# A Nanobody Interface on the Kj12C-NDD/Kj12B-CDD Docking Domains

Target, the NRPS docking domains Kj12C-NDD and Kj12B-CDD of *Xenorhabdus stockiae*, joined in one chain: GIDAAQIVDEALEQGITLFVVNNRLQYETSRDSIPTELLNKWKQHKQELIDFLNQLDSEEQTKGSGSGSGSGSGSLLKEKRKHFQAEQNSSQEYLRGEI

Starting nanobody (VHH): QVQLVESGGGLVQAGDSLRLSCAASGRTSYLYAIAWFRQAPGKEREFVAAIRWIIGSTYYADSVRGRFTISKDNAKNTVNLRMNSLKSEDTAIYYCAATGLGNREPSPDPEQYYYWGQGTQVTVSS

In silico complex, binder last:
């Protein structure tokens, strides 16, 4: 089968982070561009990469010693996330996209 | 697995500075971001600052912007939080947290972070 870890590690070695948001495969990098060969490889193996990346987080760690009470969630946190992203779109340059 | 260990907490006076460190160990090559959260007595855990593991972009809560600085030491696999101009409102247990690469986005929401340290107490007296 396809070695998704090898593909993710290849990307990391070139300064490219592959990650998942809402079950969609994303990339981020400080590089000026992404080699077409890598993009095509990631597209060809998209579902295997998503499955592998999701499995990395299947092992859980508990919260710190202060005990794990549930956090506030819902629309307020999503509203803060919108403002958080807008304020964090600063002068740092990077490429981000969906595969 | 990733292990996170915080250090550097203590008792300081208002106006003082303090530096917290978060040591990351284990499978750290697959981290997306490390963040600091804090929790004061009787309050919910709140976002303080974050740094993206590979690209190094930084993010701050409005209440600490301009006073706190987050940075990463690649050689030591540590993330530092330098806290200047401390106020009594900064008193809290500070937690280091991390996201992995799956089903994540950078977020001030603590539910998006799977890896957590045990916390370090910061107390700012007036």
């Amino acid at each position: 089968g396809i070695d998704a870890a090898q593909i993710v590690d290849e990307a990391l070695e070139q300064g490219i982070t592959l990650f998942v948001v809402n079950n969609r495969l994303q990339y981020e990098t400080s590089r000026d561009s992404i080699p077409t060969e890598l993009l095509n490889k990631w597209k060809q193996h998209k579902q295997e990469l998503i499955d592998f990346l999701n499995q990395l987080d299947s092992e859980e760690q508990t919260k710190g010693s202060g005990s794990g009470s549930g956090s506030g969630s819902g629309s307020l946190l999503k509203e803060k996330r919108k403002h958080f992203q807008a304020e964090q779109n600063s002068s740092q340059e990077y490429l981000r996209g969906e595969i | 697995q990733v292990q996170l260990v915080e250090s550097g907490g203590g008792l300081v006076q208002a106006g003082d500075s303090l530096r917290l460190s978060c040591a990351a160990s284990g499978r750290t090559s697959y981290l997306y971001a490390i963040a600091w959260f804090r929790q004061a007595p009787g309050k919910e855990r709140e976002f303080v600052a974050a740094i993206r593991w590979i690209i190094g972009s930084t993010y701050y809560a409005d209440s600490v912007r301009g006073r706190f600085t987050i940075s990463k030491d690649n050689a030591k696999n540590t993330v530092n939080l330098r806290m200047n101009s401390l106020k009594s409102e900064d008193t809290a247990i500070y937690y280091c947290a991390a996201t992995g690469l799956g089903n994540r986005e950078p977020s001030p929401d603590p539910e998006q972070y799977y890896y957590w340290g045990q916390g370090t107490q910061v107390t700012v007296s007036s």

## The binding site

Docking domains help the subunits of nonribosomal peptide synthetases pair in the correct order. Every structure and outcome below is a model's prediction; nothing was measured. Residues are numbered sequentially along each chain.

In the starting complex, the nanobody's CDR1 lay over target helices: its Tyr30 packed on Val8, Asp9, Leu12, Phe52 and Leu56. CDR1 Tyr32 reached target Phe19 and Glu28. In CDR2, Arg52 formed a salt bridge with target Glu28, and Tyr59 packed on target Phe84 and Gln88. CDR3 ran beside the target strand containing Phe19, Val20 and Val21, with binder Leu101 against Phe19 and Leu53.

## CDR1, CDR2 and the CDR3 strand contact

The first mutant combined S29R in CDR1 with I55L in CDR2. It was predicted to improve binding and became the template. Ser29 had only grazed target Leu12, whereas Arg29 packed on Asp9 and formed a salt bridge with it. Leu55 kept the contact with target Tyr94, exchanged Thr29 for Glu28 and Ser30, and added a backbone hydrogen bond to Gln92. The new charge pairing probably helped, but the two mutations were not separated.

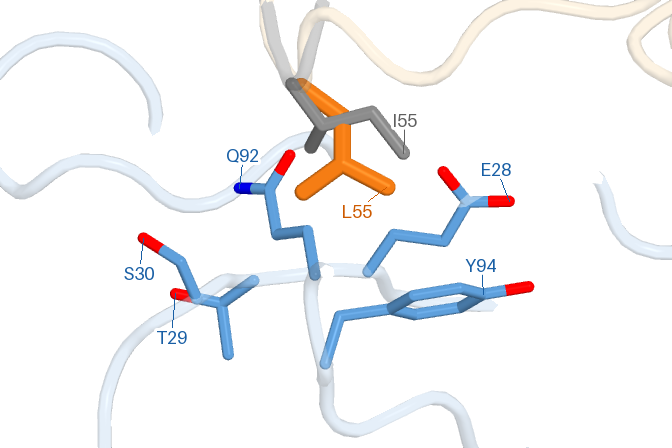
Close-up of I55L, with the old side chain in gray, the new one in orange and target residues, including Glu28, Ser30, Gln92 and Tyr94, in blue. Only one of the repeated predictions is pictured each time, with dashes for its possible hydrogen bonds; the text goes by what most predictions agree on, which may be fewer bonds.

L101M and E105G, both in CDR3, came next. Predicted affinity decreased, and the template stayed as it was. Met101 kept Leu101's contacts with target Phe19, Leu53 and the Val20 backbone, and also reached Leu12 and Thr17. Glu105 had touched target Val21 only lightly; Gly105 touched nothing steadily. The contacts gained do not explain the decline, though loss of the side chain at 105 may have contributed.

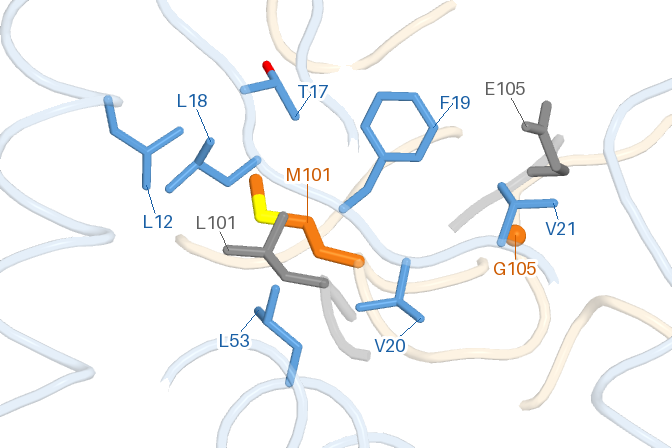
Close-up of L101M and E105G near target Leu12, Thr17, Phe19, Val21 and Leu53.

The following mutant carried S57M in CDR2 with P110R and Q112R in CDR3. Predicted binding was essentially unchanged, so the template was kept. Met57 packed on target Tyr94, where Ser57 had made slight contact with Gln92. Neither Pro110 nor Arg110 met the target, and Arg112 lost only a faint touch on Arg81. With so little contact at 110 and 112, a small effect there is unsurprising.

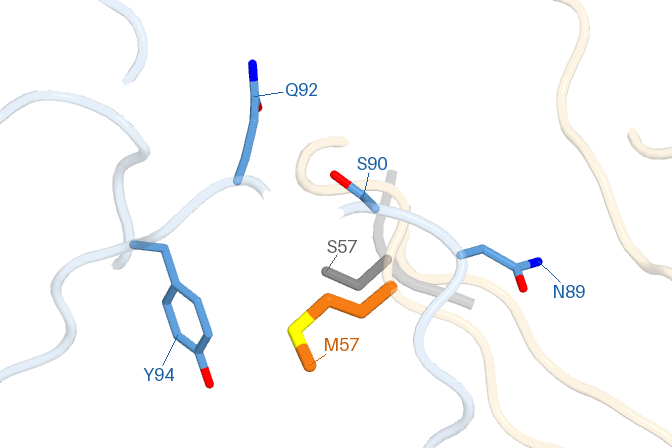
Close-up of S57M near target Asn89, Ser90, Gln92 and Tyr94.

Y30N and Y32N altered two CDR1 tyrosines together. The mutant was predicted to diminish binding severely and was not carried forward. Tyr30 had packed across target Val8, Asp9, Leu12, Phe52 and Leu56 with a hydrogen bond to Asp9, while Tyr32 had packed on Phe19 and hydrogen-bonded to Glu28. The model could not place the mutant reliably. Asparagine is smaller and has no aromatic ring, so it probably could not replace this packing.

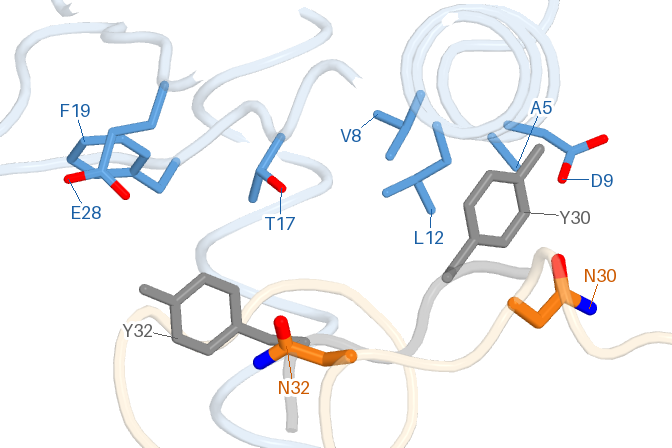
Close-up of Y30N and Y32N near target Val8, Asp9, Leu12, Phe19 and Glu28.

## CDR3 and its neighbors in CDR1 and CDR2

T58P in CDR2 was paired with R104V in CDR3. Predicted affinity increased, and this mutant became the template. Pro58 gave up Thr58's hydrogen bond to target Asn89. Arg104 had only skimmed Phe19, Val20 and Val21; Val104 packed on Phe19 and formed a backbone-to-backbone hydrogen bond with Val20. A nonpolar side chain plausibly suits Phe19 better than a charged one, although the contribution of T58P is unknown.

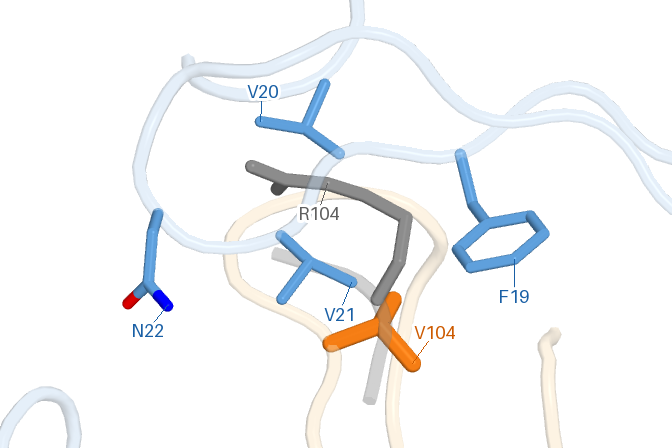
Close-up of R104V near target Phe19, Val20, Val21 and Asn22.

The next mutant joined Y32F in CDR1 to G100S and Y115T in CDR3. It was predicted to impair binding, leaving the template in place. Phe32 still packed on target Phe19 but lost both the packing and the hydrogen bond to Glu28. Ser100 gained a hydrogen bond to Asp57, while Thr115 lost Tyr115's hydrogen bond to Asp57 and packing on Glu60. The lost tyrosine contacts may have outweighed the serine's gain.

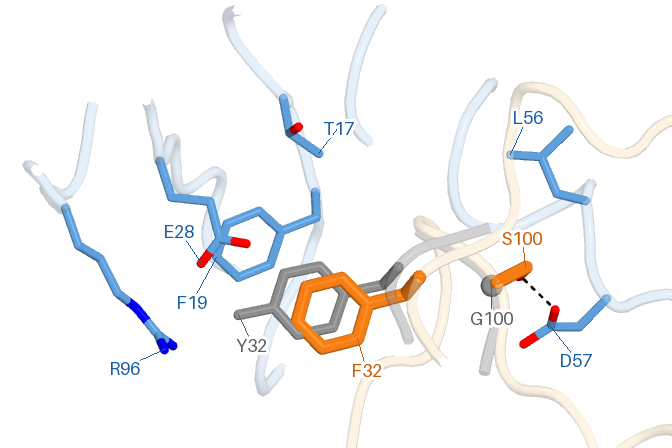
Close-up of Y32F and G100S near target Phe19, Glu28 and Asp57.

R27N in CDR1 and S57K in CDR2 followed. Binding was predicted to be greatly diminished, and neither mutation was kept. In the template, Arg27 made light contact with target Leu56 and Glu59, and Ser57 hydrogen-bonded to Gln92. No dependable placement was obtained for the mutant, and these modest contacts do not explain so large a loss.

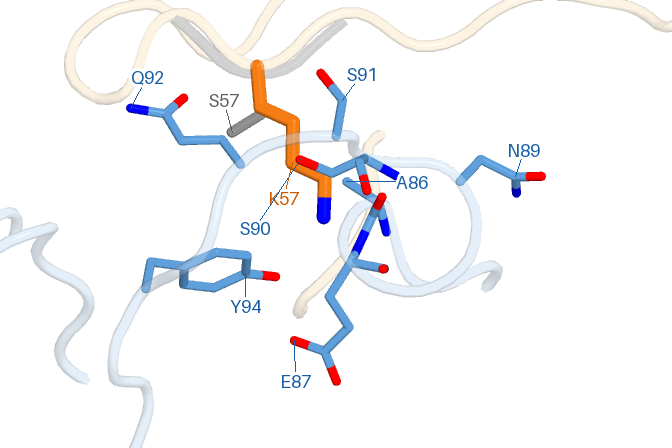
Close-up of S57K, laid onto the earlier design's pose, near target Glu87, Asn89, Gln92 and Tyr94.

Two CDR3 mutations, G100N and E105Q, were then combined. Predicted affinity decreased sharply, and the template remained. Gly100 had brushed target Asp57, and Glu105 had packed on His83. The mutant's binding mode was again uncertain. Asparagine's greater bulk at 100 may have been a problem, but nothing here separates it from the loss of charge at 105.

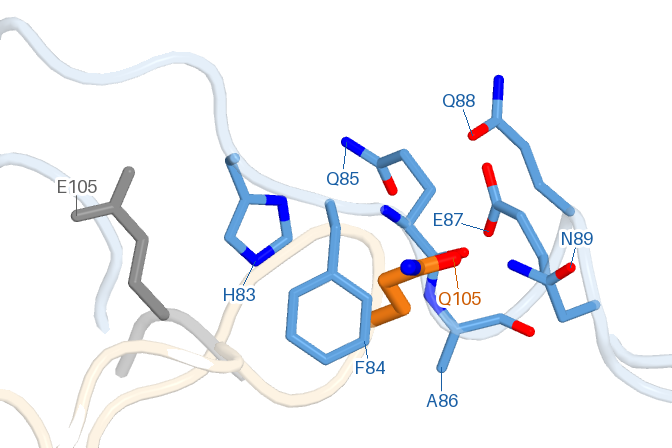
Close-up of E105Q, laid onto the earlier design's pose, near target His83, Phe84 and Glu87.

Another mutant carried I54H and S57I in CDR2 with P106D in CDR3. It was predicted to boost binding and became the template. His54 preserved the packing on target Leu12. Ile57 replaced Ser57's hydrogen bond to Gln92 with packing on Gln92 and Tyr94. Pro106 had barely met His83 and Phe84, whereas Asp106 formed a salt bridge with Arg96. The complex shifted, and Val104 also packed on Val21. The opposite charges at Asp106 and Arg96 offer a likely but unisolated reason for the gain.

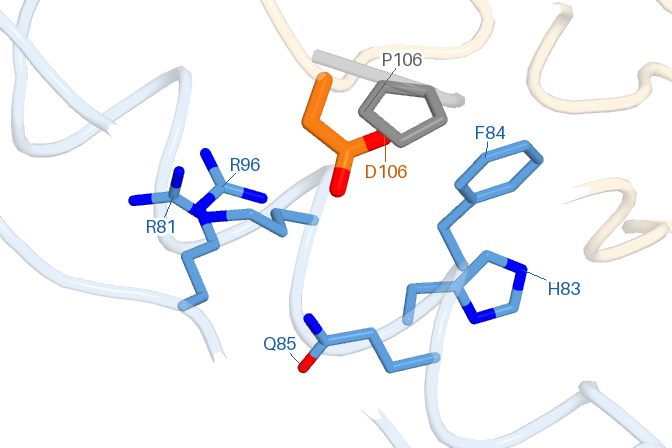
Close-up of P106D near target Arg81, His83, Phe84 and Arg96.

## The aromatic and charged side chains of CDR1 and CDR2

Y59D in CDR2 was tested with G102P in CDR3. The mutant was predicted to impair binding strongly and was set aside. Asp59 kept some packing on target Phe84 but lost Tyr59's packing and hydrogen bond to Gln88. Pro102 gained packing on Phe19 and Val21. As the complex shifted, binder Tyr30, Tyr32 and Phe47 lost contacts with Asp9, Phe19 and Phe84, respectively. Replacing a large aromatic side chain with a small charged one probably contributed.

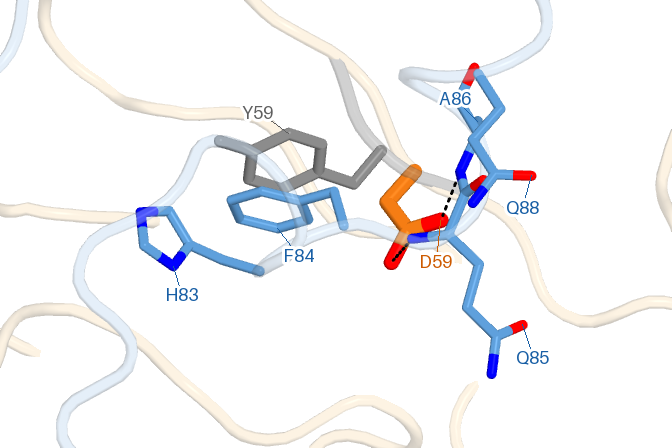
Close-up of Y59D near target His83, Phe84, Gln85 and Gln88.

The next combination was Y32Q in CDR1 with L55R and G56N in CDR2. Predicted affinity fell steeply, and the template was unchanged. Gln32 retained packing on target Phe19 but not on Glu28. Arg55 hydrogen-bonded to Thr17 and the Glu28 backbone, yet lost Leu55's contacts with Ser30 and Tyr94. Asn56 made no steady contact. The complex moved, costing Tyr30 its packing on Phe52 and Ile57 its packing on Gln92. Loss of the aromatic ring at 32 may have mattered more than the new polar contacts.

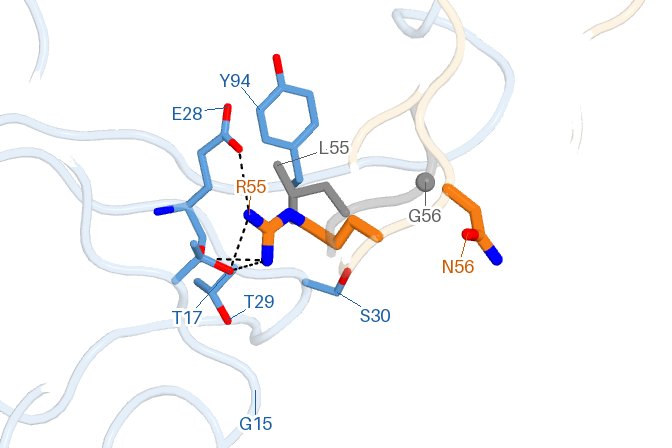
Close-up of L55R and G56N near target Thr17, Glu28, Thr29 and Tyr94.

Y30V in CDR1 and G102L in CDR3 formed another mutant. It was predicted to diminish binding drastically and was not adopted. Tyr30 had packed on target Val8, Asp9, Leu12, Phe52 and Leu56; Gly102 had only lightly touched Val20, Leu53 and Asn54. The modelled arrangement was unreliable. Valine is nonpolar but smaller than tyrosine and not aromatic, so it was probably a poor substitute at 30.

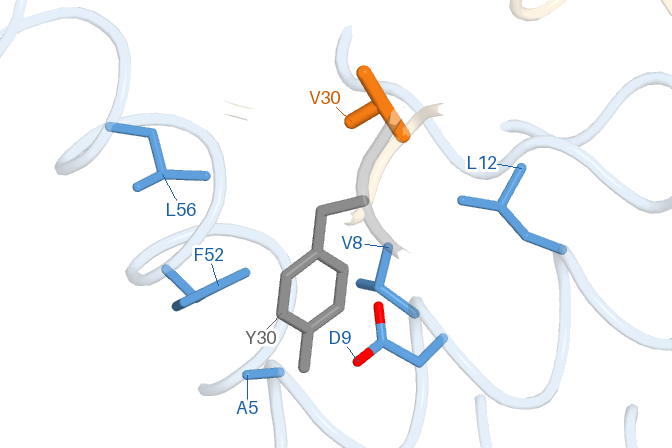
Close-up of Y30V near target Val8, Asp9, Leu12, Phe52 and Leu56.

Y30W in CDR1 was joined by R52S and Y59F in CDR2. Binding was predicted to be far weaker, and the template stood. Arg52 had formed a salt bridge with target Glu28 despite lying near the like-charged Arg96; Tyr59 had packed on Phe84 and Gln88 and hydrogen-bonded to Gln88. No trustworthy mutant complex emerged. Serine cannot supply arginine's charge opposite Glu28, a plausible cost, though any of the three mutations could be involved.

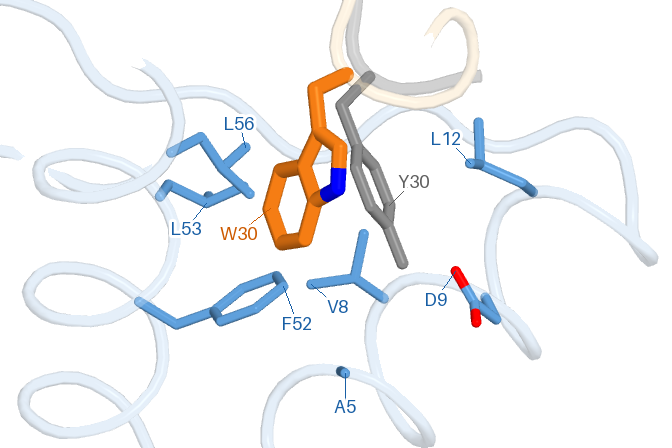
Close-up of Y30W, laid onto the earlier design's pose, near target Val8, Leu12, Phe52 and Leu56.

## CDR2 and the length of CDR3

G56S in CDR2 was combined with P110E and Q112N in CDR3. Predicted binding barely changed, and the template was retained. None of the new side chains met the target steadily, and only Gly56 had touched it before, lightly at Gln92. Elsewhere, Arg52 gained a hydrogen bond to Tyr94. The sparse contacts fit the small effect.

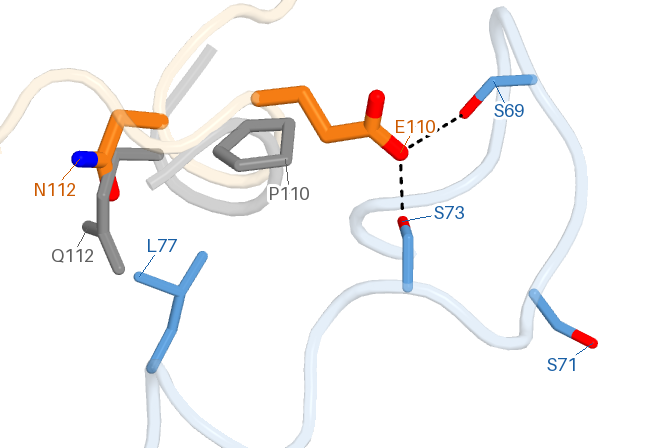
Close-up of Q112N and P110E near target Ser69, Ser71, Ser73 and Leu77.

R27N returned, now with I57R in CDR2 and E105F in CDR3. Predicted affinity was about level with the template, which was kept. Asn27 lost Arg27's hydrogen bond to the target Leu56 backbone. Arg57 kept packing on Tyr94, exchanged Gln92 for Gln88, and hydrogen-bonded to the Glu87 backbone. Phe105 touched Asn22 as faintly as Glu105 had, while Tyr32 no longer packed on Glu28. These gains and losses may have balanced.

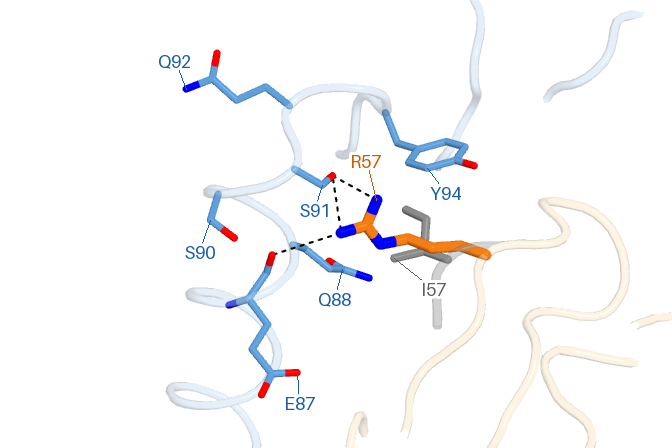
Close-up of I57R near target Glu87, Gln88, Gln92 and Tyr94.

The last mutant paired P58S in CDR2 with L101M in CDR3. It was predicted to bind about as well as the template and did not replace it. Ser58 made faint contact with target Asn89 and Ser90. Met101 kept Leu101's contacts and added Leu12 and Thr17, although the complex shifted. Both residues at 101 are nonpolar, which may explain the tolerance.

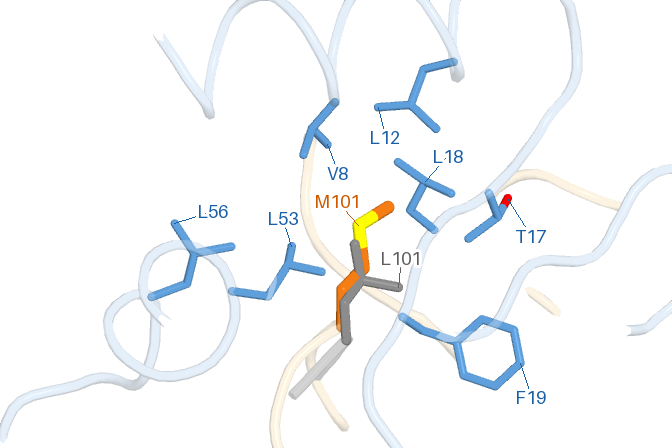
Close-up of L101M near target Leu12, Thr17, Phe19 and Leu53.

The best design was therefore the template formed by I54H, S57I and P106D, which also carried S29R, I55L, T58P and R104V. Its binding was predicted to be far stronger than that of the starting nanobody.

Final nanobody: QVQLVESGGGLVQAGDSLRLSCAASGRTRYLYAIAWFRQAPGKEREFVAAIRWHLGIPYYADSVRGRFTISKDNAKNTVNLRMNSLKSEDTAIYYCAATGLGNVEDSPDPEQYYYWGQGTQVTVSS

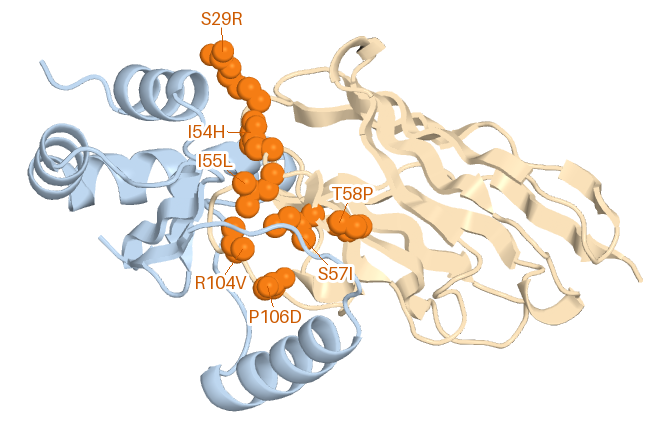
The whole final complex, with the target in pale blue, the binder in pale orange and the side chains that differ from the start as orange spheres.

## What this target wants from a binder

The predictions favor a tyrosine at binder position 30, over target Val8, Asp9, Leu12, Phe52 and Leu56. Asparagine, valine and tryptophan all appeared in much weaker mutants, though always with other mutations. Tyrosine is also the safest choice at 32, beside Phe19 and Glu28, and at 59, beside Phe84 and Gln88; every replacement there came in a weaker combination.

Charge should be matched locally: Arg29 to target Asp9, Arg52 to Glu28 and Asp106 to Arg96. Along the Phe19–Val21 strand, nonpolar residues suit binder positions 101 and 104, with leucine and methionine both plausible at 101. Leucine at 55 is favored over arginine, though that comparison included other changes.

Position 57 appears more adaptable: isoleucine, methionine and arginine appeared in mutants that held or gained predicted affinity, but lysine appeared in one that lost heavily. Positions 110 and 112 offer little leverage. Substitutions at Gly100 and Gly102 call for caution, since every combination containing one was predicted to weaken binding, without showing that the glycine change was responsible.